Biochemist: The target is an ArnR1-like winged helix-turn-helix domain-containing protein from Candidatus Thermoplasmatota.

Target sequence: MARRYRTKVTLYYEILRSVRDRGAAQPTRIMYDVNLPYSKLKEMLEEMVSKGLLAERREGKSVEYSITEEGLRLLVKLEDVLRSLRRLGLQV

Starting antibody Fv, numbered sequentially along each chain: VH: EVQLVESGGGLVQPGGSLRLSCAASGYTFDFYSMNWVRQAPGKGLEWVGRIIAGYGLRQYSGKFKGRFTISADTSKNTAYLQMNSLRAEDTAVYYCARGLELLSSVLAVWGQGTLVTVSS VL: DIQMTQSPSSLSASVGDRVTITCRSSQSLTRYKGIINLEWYQQKPGKAPKLLIYKASNLHSGVPSRFSGSGSGTDFTLTISSLQPEDFATYYCFQSYFPPGTFGQGTKVEIK

This is the structural model for those sequences.
């Protein structure tokens, strides 16, 4: 079943949650959790690193992502806000 | 006053298991990072992993290959380190250490340590 | 894992000496907005480590002002401006930038 289009905010939430739940994660694991094409996911991960929400570590050709303090703060706020908006029937 | 007290160390045979406890007091446990750090006799410090219980975060050093698990009981303000398949090289003093402030990875408050000896 | 290399491994010094310890990381520890996830810890024999410096240059509460930290990117320095008898200890740098957190091998400061 194709998902409804998700806002960028919802995608940020899902990515942060995936990385938090895994402790640190490679893109293939995040792809599985968030159900995004690799090219789109890579673009968003790079953006989130540039915004300080994730940290990255490169080992050879592989890369891992970890959630930062800033990312954790945003994740918790998003969990609360998104839950409230969905109860109101708002598309996010 | 913030206090951390480790317990549960002792002598254990190779292949055995041991659970260490870190009892915390003097602060709101759930949103601070709680870390485990070990030090083999005469050696340097080595980070084992951490938990931030209220945020669902668990992170581990890959060195231990899933043999060690960190958990917490927030109702008791206690973190745990479950160590399985112990080896002689796991002999060390194990410290718990709390983050400087909410979510911080900076190891500001330390317990006294508890000694684990893995020997036949 | 991010490698942390301290220099020297040990040193001998007299009370009143200026002491400099360096730490090099295998990758930059600088994050968004210039935040540096590098700390210095002091450990005396038989005791738990004690935090001295965080964010490379911030002095932790209660730490004497003779301690200072500097550096950015991959190169960091702990300086003790005038060594006191209570400063003979082992010093560790630590990166908290990316898990697993990693310590340097330590620098033992001994009395001459």
């Amino acid at each position: 079943m194709a998902r409804r289009y998700r806002t960028k905010v919802t995608l940020y939430y899902e990515i942060l949650r995936s990385v938090r739940d895994r402790g640190a994660a490679q893109p293939t694991r995040i792809m599985y959790d968030v159900n995004l094409p690799y090219s789109k996911l890579k673009e968003m991960l790079e953006e989130m690193v540039s915004k300080g929400l994730l940290a990255e570590r490169r080992e050879g050709k592989s890369v891992e992502y970890s959630i930062t303090e800033e990312g954790l703060r945003l994740l918790v706020k998003l969990e609360d806000v998104l839950r409230s908006l969905r109860r109101l029937g708002l598309q996010v | 006053e913030v206090q951390l007290v480790e317990s549960g160390g002792g002598l254990v045979q190779p292949g055995g298991s041991l659970r260490l406890s870190c009892a915390a007091s003097g602060y709101t446990f759930d949103f601070y990072s709680m870390n485990w750090v070990r030090q083999a006799p005469g050696k340097g410090l080595e980070w084992v992993g951490r938990i931030i219980a209220g945020y669902g975060l668990r992170q581990y050093s890959g060195k231990f290959k899933g043999r060690f698990t960190i958990s917490a009981d927030t109702s008791k303000n206690t973190a745990y380190l479950q160590m399985n398949s112990l080896r002689a090289e796991d002999t060390a003093v194990y410290y718990c250490a709390r983050g400087l402030e909410l979510l911080s990875s900076v190891l500001a408050v330390w317990g006294q340590g508890t000694l684990v000896t893995v020997s036949s | 894992d991010i490698q942390m290399t301290q220099s020297p491994s040990s040193l001998s010094a007299s009370v009143g000496d200026r002491v400099t310890i360096t730490c090099r990381s295998s990758q930059s520890l600088t994050r968004y907005k210039g935040i540096i996830n590098l700390e210095w810890y002091q450990q005396k024999p038989g005791k738990a480590p004690k935090l001295l410096i965080y964010k490379a240059s911030n002095l932790h509460s209660g730490v004497p002002s003779r301690f200072s930290g500097s550096g950015s990117g991959t190169d960091f320095t702990l300086t003790i401006s005038s060594l006191q008898p209570e400063d003979f200890a082992t010093y560790y740098c630590f990166q908290s930038y990316f898990p697993p957190g990693t310590f340097g091998q330590g620098t033992k400061v001994e009395i001459k």

Structural biologist: All structures and binding effects here are model predictions, and experiments might show something different.

Biochemist: What do H:Glu101Ser and L:Tyr32Gly do, with H: and L: marking the antibody's heavy and light chains and target residues left unprefixed?

Structural biologist: They are predicted to be tolerated, without gain, so the starting design remains the reference. Neither residue at H:101 holds a steady target contact. L:Tyr32 in CDR-L1 rests against Ser50, Lys51 and Gly52, whereas glycine only skims that patch. New hydrogen bonds from H:Leu102 and L:Gln27 may offset this and the contacts lost by H:Leu57 and H:Gln59.

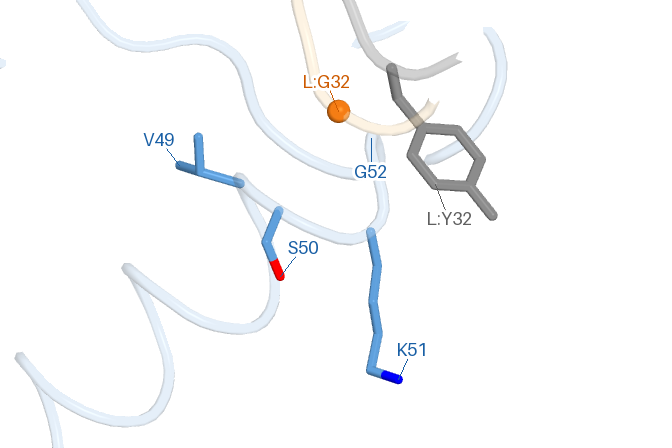
L:Tyr32Gly beside Val49, Ser50, Lys51 and Gly52, with the old side chain gray, the new one orange and target residues blue. Dashes in these pictures mark polar contacts in a single prediction; a bond that most other predictions lack is treated as absent in the text.

Biochemist: What about H:Leu103Gly with L:Lys33Asn?

Structural biologist: This variant comes out ahead in the prediction and becomes the reference. H:Leu103 in CDR-H3 lies against Glu69, Leu72 and Arg73, while glycine just brushes Glu69. L:Asn33 grazes Glu70, where lysine had no steady contact, and L:Arg31 loses its salt bridge to Glu70. These losses don't explain the gain, though removing leucine might relieve crowding against the helix.

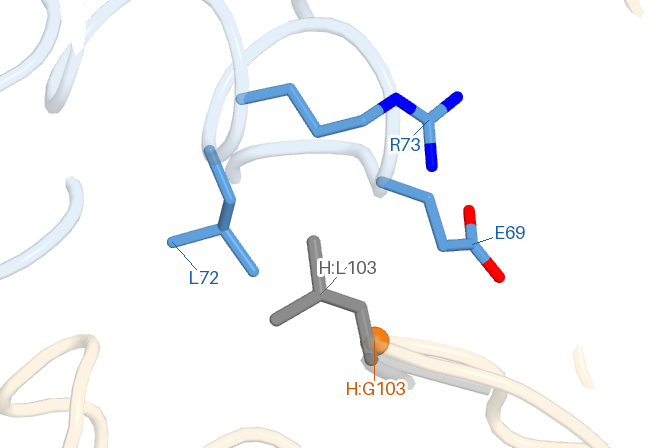
H:Leu103Gly near target Glu69, Leu72 and Arg73.

Biochemist: And H:Tyr55Val with H:Leu100Tyr?

Structural biologist: The pair underperforms in silico. In CDR-H2, valine keeps tyrosine's backbone hydrogen bond to Arg20 and its packing against Leu72 and Val76, but may cover that hydrophobic patch less fully. Neither residue at H:100 engages the target. A new salt bridge between H:Glu101 and Arg73 doesn't rescue the variant.

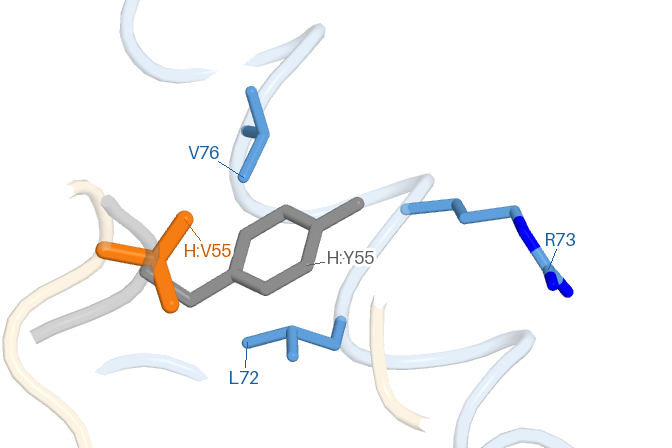
H:Tyr55Val with target Leu72, Arg73 and Val76.

Biochemist: How does H:Glu101Ser fare with L:Ile36Thr?

Structural biologist: The predicted effect is neutral, and the reference stays. These CDR-H3 and CDR-L1 positions make no steady target contact before or after, which may be why both accept small polar residues.

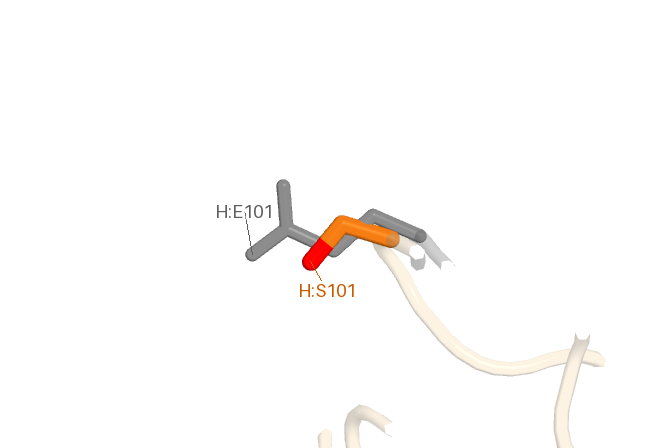
H:Glu101Ser, with no target residue close enough to draw.

Biochemist: What happens with L:Arg31Tyr and L:Pro100Phe?

Structural biologist: They come out far behind in the prediction. In the reference, L:Arg31 leans on Thr68 and L:Pro100 in CDR-L3 grazes Arg57. The variant cannot be placed reliably, so its contacts are unknown. Replacing rigid proline might disturb the loop.

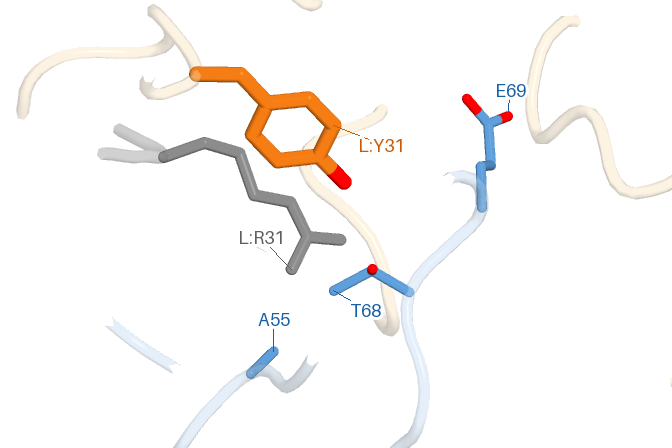
L:Arg31Tyr near target Ala55, Thr68 and Glu69.

Biochemist: What do you see for H:Arg58Lys with L:Phe98Tyr?

Structural biologist: The predicted effect is strongly negative. Both residues at H:58 merely brush Gly23. L:Phe98 nestles against Ala24 and the strand residues Ala55 to Arg57 and Glu64 to Ser66. Tyrosine loses Ala24 but adds hydrogen bonds to Glu64 and Tyr65. Burying its hydroxyl may cost more than those bonds repay, though the lysine could also be responsible.

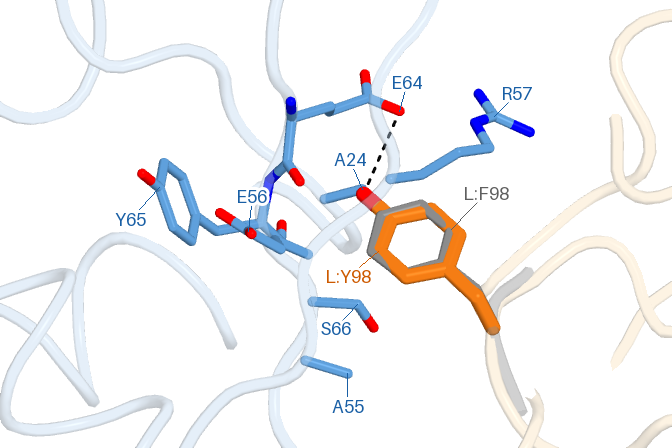
L:Phe98Tyr among target Ala24, Ala55, Glu56, Arg57, Glu64, Tyr65 and Ser66.

Biochemist: And H:Tyr55Gln with L:Arg31Tyr?

Structural biologist: That combination is predicted to be very damaging. H:Gln55 keeps the backbone bond to Arg20 and still meets Leu72 and Val76, but a polar amide probably suits them less than an aromatic ring. L:Tyr31 keeps Thr68 and adds Ala55, yet gives up a positive charge near the acidic Glu69 and Glu70. Either mutation could contribute.

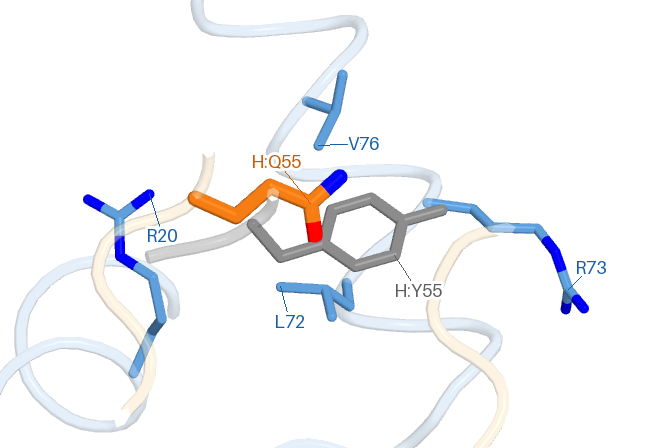
H:Tyr55Gln beside target Arg20, Leu72, Arg73 and Val76.

Biochemist: How about H:Val106Met with L:Tyr32Gly?

Structural biologist: This variant outperforms the reference in silico and replaces it. Neither residue at H:106 contacts the target steadily. Glycine again gives up tyrosine's packing at Ser50 to Gly52. As before, the H:Leu102 backbone bonds to Arg73 and L:Gln27 reaches the backbone of Glu56 and Arg58, so removing the ring may let the antibody settle differently. The earlier glycine variant was neutral, however, so methionine or the changed background may matter.

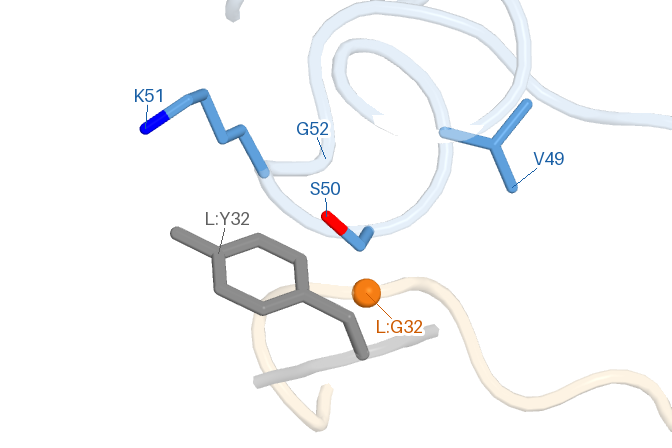
L:Tyr32Gly next to target Val49, Ser50, Lys51 and Gly52.

Biochemist: What is the effect of L:Tyr97Gly with L:Pro100Arg?

Structural biologist: Strongly negative in the prediction. L:Tyr97 lies against Ala55 and hydrogen-bonds to the Glu56 backbone, while L:Pro100 grazes Arg57. No dependable binding arrangement emerges for the variant. Glycine removes a contacting ring, arginine could repel Arg57, and both might loosen CDR-L3.

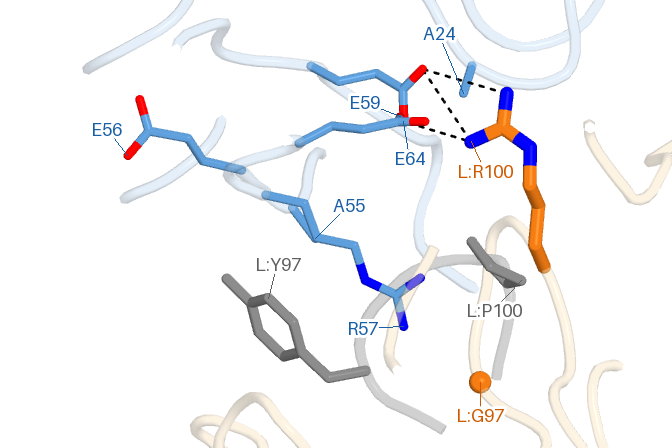
L:Pro100Arg and L:Tyr97Gly near target Ala55, Glu56, Arg57 and neighboring residues.

Biochemist: And H:Leu100Met with H:Leu102Pro?

Structural biologist: They finish level in silico, leaving the reference unchanged. H:100 still has no steady target contact. Proline keeps leucine's backbone hydrogen bond to Arg73, presumably because that needs only the carbonyl oxygen.

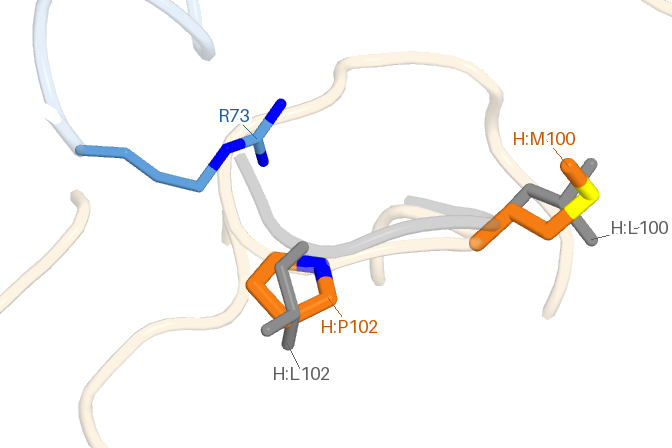
H:Leu102Pro and H:Leu100Met with target Arg73.

Biochemist: What about H:Leu102His with L:Pro100Glu?

Structural biologist: The variant falls far behind in the prediction. Histidine trades the backbone bond to Arg73 for packing against Arg73 and Val76. Glutamate turns proline's light touch on Arg57 into a salt bridge, but H:Gln59 loses Gly23 and L:Ile2 loses Arg57. The charge pair may be poor compensation for a shifted fit.

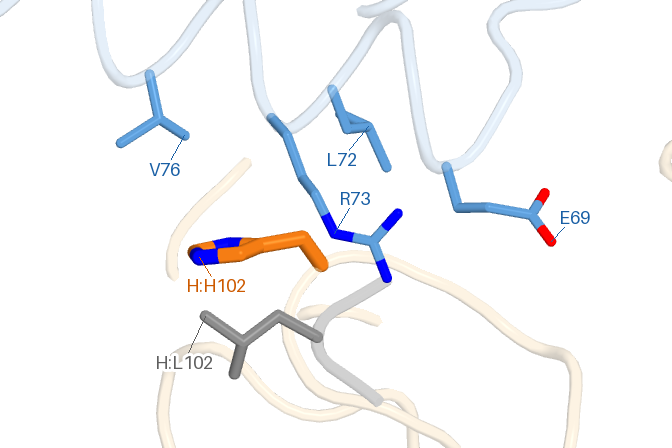
H:Leu102His near target Glu69, Leu72, Arg73 and Val76, with the old binder laid onto the new pose.

Biochemist: How do H:Leu57Asn and L:Pro100Arg fare?

Structural biologist: They underperform badly in silico. In the reference, H:Leu57 in CDR-H2 rests against Arg20 and L:Pro100 skims Arg57, but the variant's position is too uncertain to assign contacts. Every replacement of this proline has accompanied a large drop, suggesting a role in loop shape, although each came with another mutation.

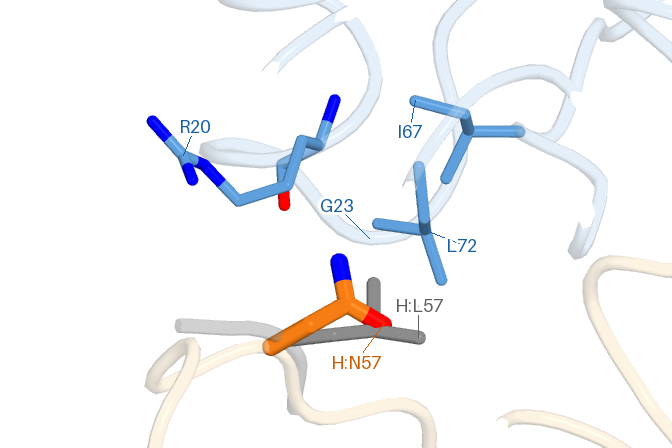
H:Leu57Asn near target Arg20, Gly23, Ile67 and Leu72, with the variant laid onto the earlier design's pose.

Biochemist: What do H:Ile52Glu and L:Gly32Ala do?

Structural biologist: They are predicted to be highly damaging. Like isoleucine, H:Glu52 only grazes Leu72, but it brings a charge beside that hydrophobic residue. Alanine presses against Ser50 where glycine just skimmed the surface, and L:Gln27 loses its bond to Arg58. Even a methyl group may alter how CDR-L1 sits.

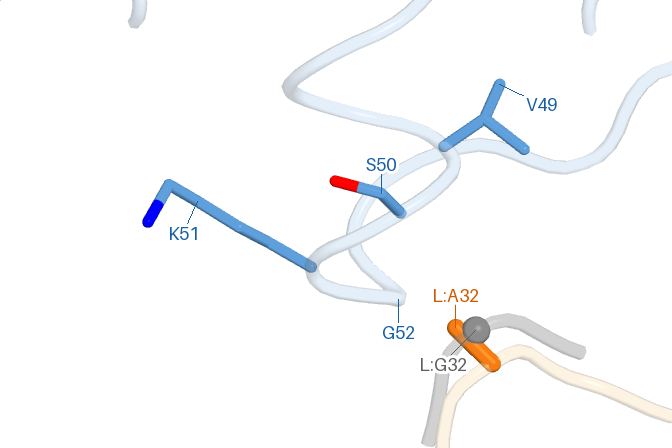
L:Gly32Ala beside target Val49, Ser50, Lys51 and Gly52.

Biochemist: And H:Ile52Val with H:Leu57Gln?

Structural biologist: The prediction puts them well behind. Valine loses the slight Leu72 contact, and glutamine leaves Arg20 to brush Ile67 and Leu72. Packing by H:Gln59 and L:Ile2 disappears, as does L:Gln27's bond to Arg58. Leucine probably suits the hydrocarbon stretch of Arg20 better than either amide tried.

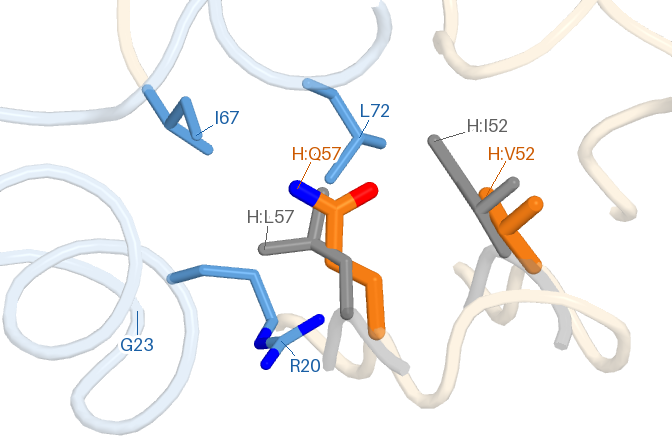
H:Leu57Gln and H:Ile52Val near target Arg20, Gly23, Ile67 and Leu72.

Biochemist: What happens with H:Gly56Pro and L:Gly32Lys?

Structural biologist: The predicted effect is sharply negative. H:56 still only grazes Arg20, while lysine lies against Val49 and Ser50, which glycine hardly reached. H:Leu102 gains packing with Arg73, but H:Gln59 loses its Gly23 packing and Ser66 hydrogen bond, and L:Ile2 loses Arg57. Either glycine may allow a loop shape that its replacement resists.

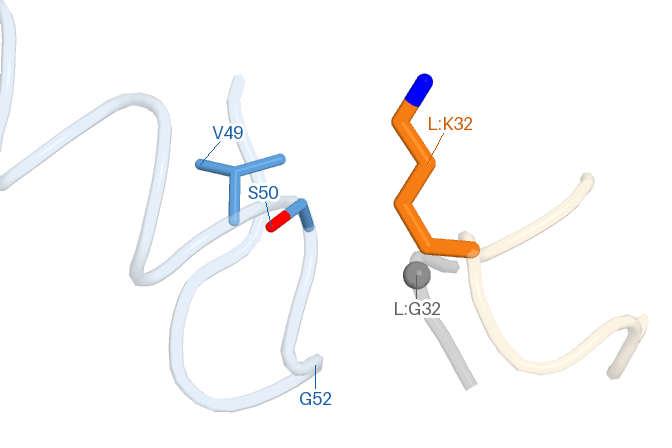
L:Gly32Lys beside target Val49, Ser50 and Gly52.

Biochemist: How about H:Arg58Ser with H:Ser104Asp?

Structural biologist: This pair underperforms in silico. The positions keep their faint contacts with Gly23 and Glu69, respectively, but aspartate puts like charges close together, which may be unfavorable. L:Ile2 also loses Arg57, and L:Gln27 its bond to Arg58.

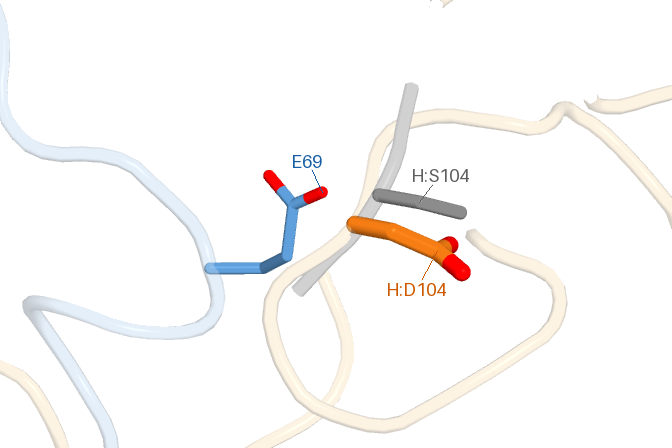
H:Ser104Asp near target Glu69.

Biochemist: And H:Tyr55Asn with H:Gly103Ala?

Structural biologist: They come out far behind in the prediction. In the reference, H:Tyr55 covers Leu72, Arg73 and Val76 and bonds to Arg20 through its backbone, while H:Gly103 brushes Glu69. The variant has no trustworthy placement. Asparagine is probably too small and polar for that patch, and alanine might restore crowding.

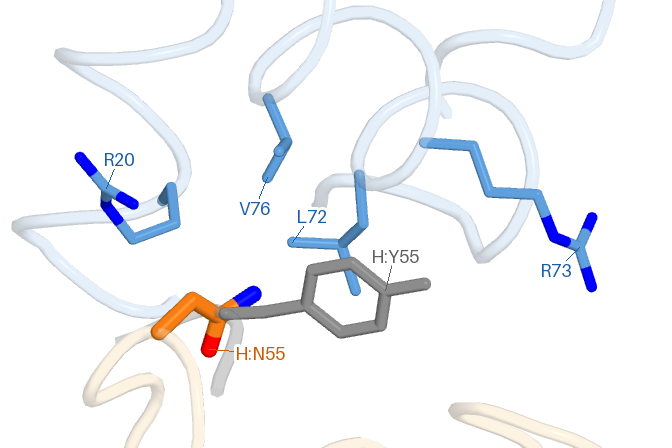
H:Tyr55Asn near target Arg20, Leu72, Arg73 and Val76, with the variant laid onto the earlier design's pose.

Biochemist: Which design is best overall?

Structural biologist: The one carrying H:Leu103Gly, H:Val106Met, L:Tyr32Gly and L:Lys33Asn. It far outperforms the starting design in silico, with a confidently predicted interface.

Final sequence: VH: EVQLVESGGGLVQPGGSLRLSCAASGYTFDFYSMNWVRQAPGKGLEWVGRIIAGYGLRQYSGKFKGRFTISADTSKNTAYLQMNSLRAEDTAVYYCARGLELGSSMLAVWGQGTLVTVSS VL: DIQMTQSPSSLSASVGDRVTITCRSSQSLTRGNGIINLEWYQQKPGKAPKLLIYKASNLHSGVPSRFSGSGSGTDFTLTISSLQPEDFATYYCFQSYFPPGTFGQGTKVEIK

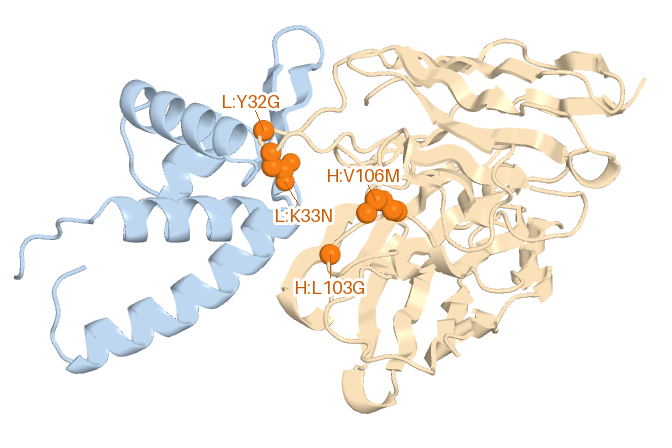
The whole final complex, with the target pale blue, the binder pale orange and side chains that differ from the start as orange spheres.

Biochemist: So what does this target want from a binder?

Structural biologist: The predictions favor aromatic cover on two surfaces: H:Tyr55 over the helix bearing Leu72, Arg73 and Val76, and L:Tyr97 and L:Phe98 against the strands around Ala55 and Ser66. Hydrophobic H:Leu57 rests on Arg20, and L:Ile2 on Arg57.

Polar contacts secure the edges. H:Gln59 bonds to Gly23 and Ser66, and L:Gln27 to the Glu56 and Arg58 backbone. The backbones of H:102 and L:Pro99 hold Arg73 and Arg57, respectively, while L:Asp1 pairs with Arg57 and L:Arg31 with Glu69.

Since mutations came in pairs, individual preferences are inferences. The predictions favor glycine at H:103 and L:32 and proline at L:100, with some freedom at H:101 and L:36. They argue against smaller or more polar residues at H:55 and H:57, a hydroxyl on L:Phe98, negative charge beside Leu72 or Glu69, and adding contacts at the expense of the existing fit.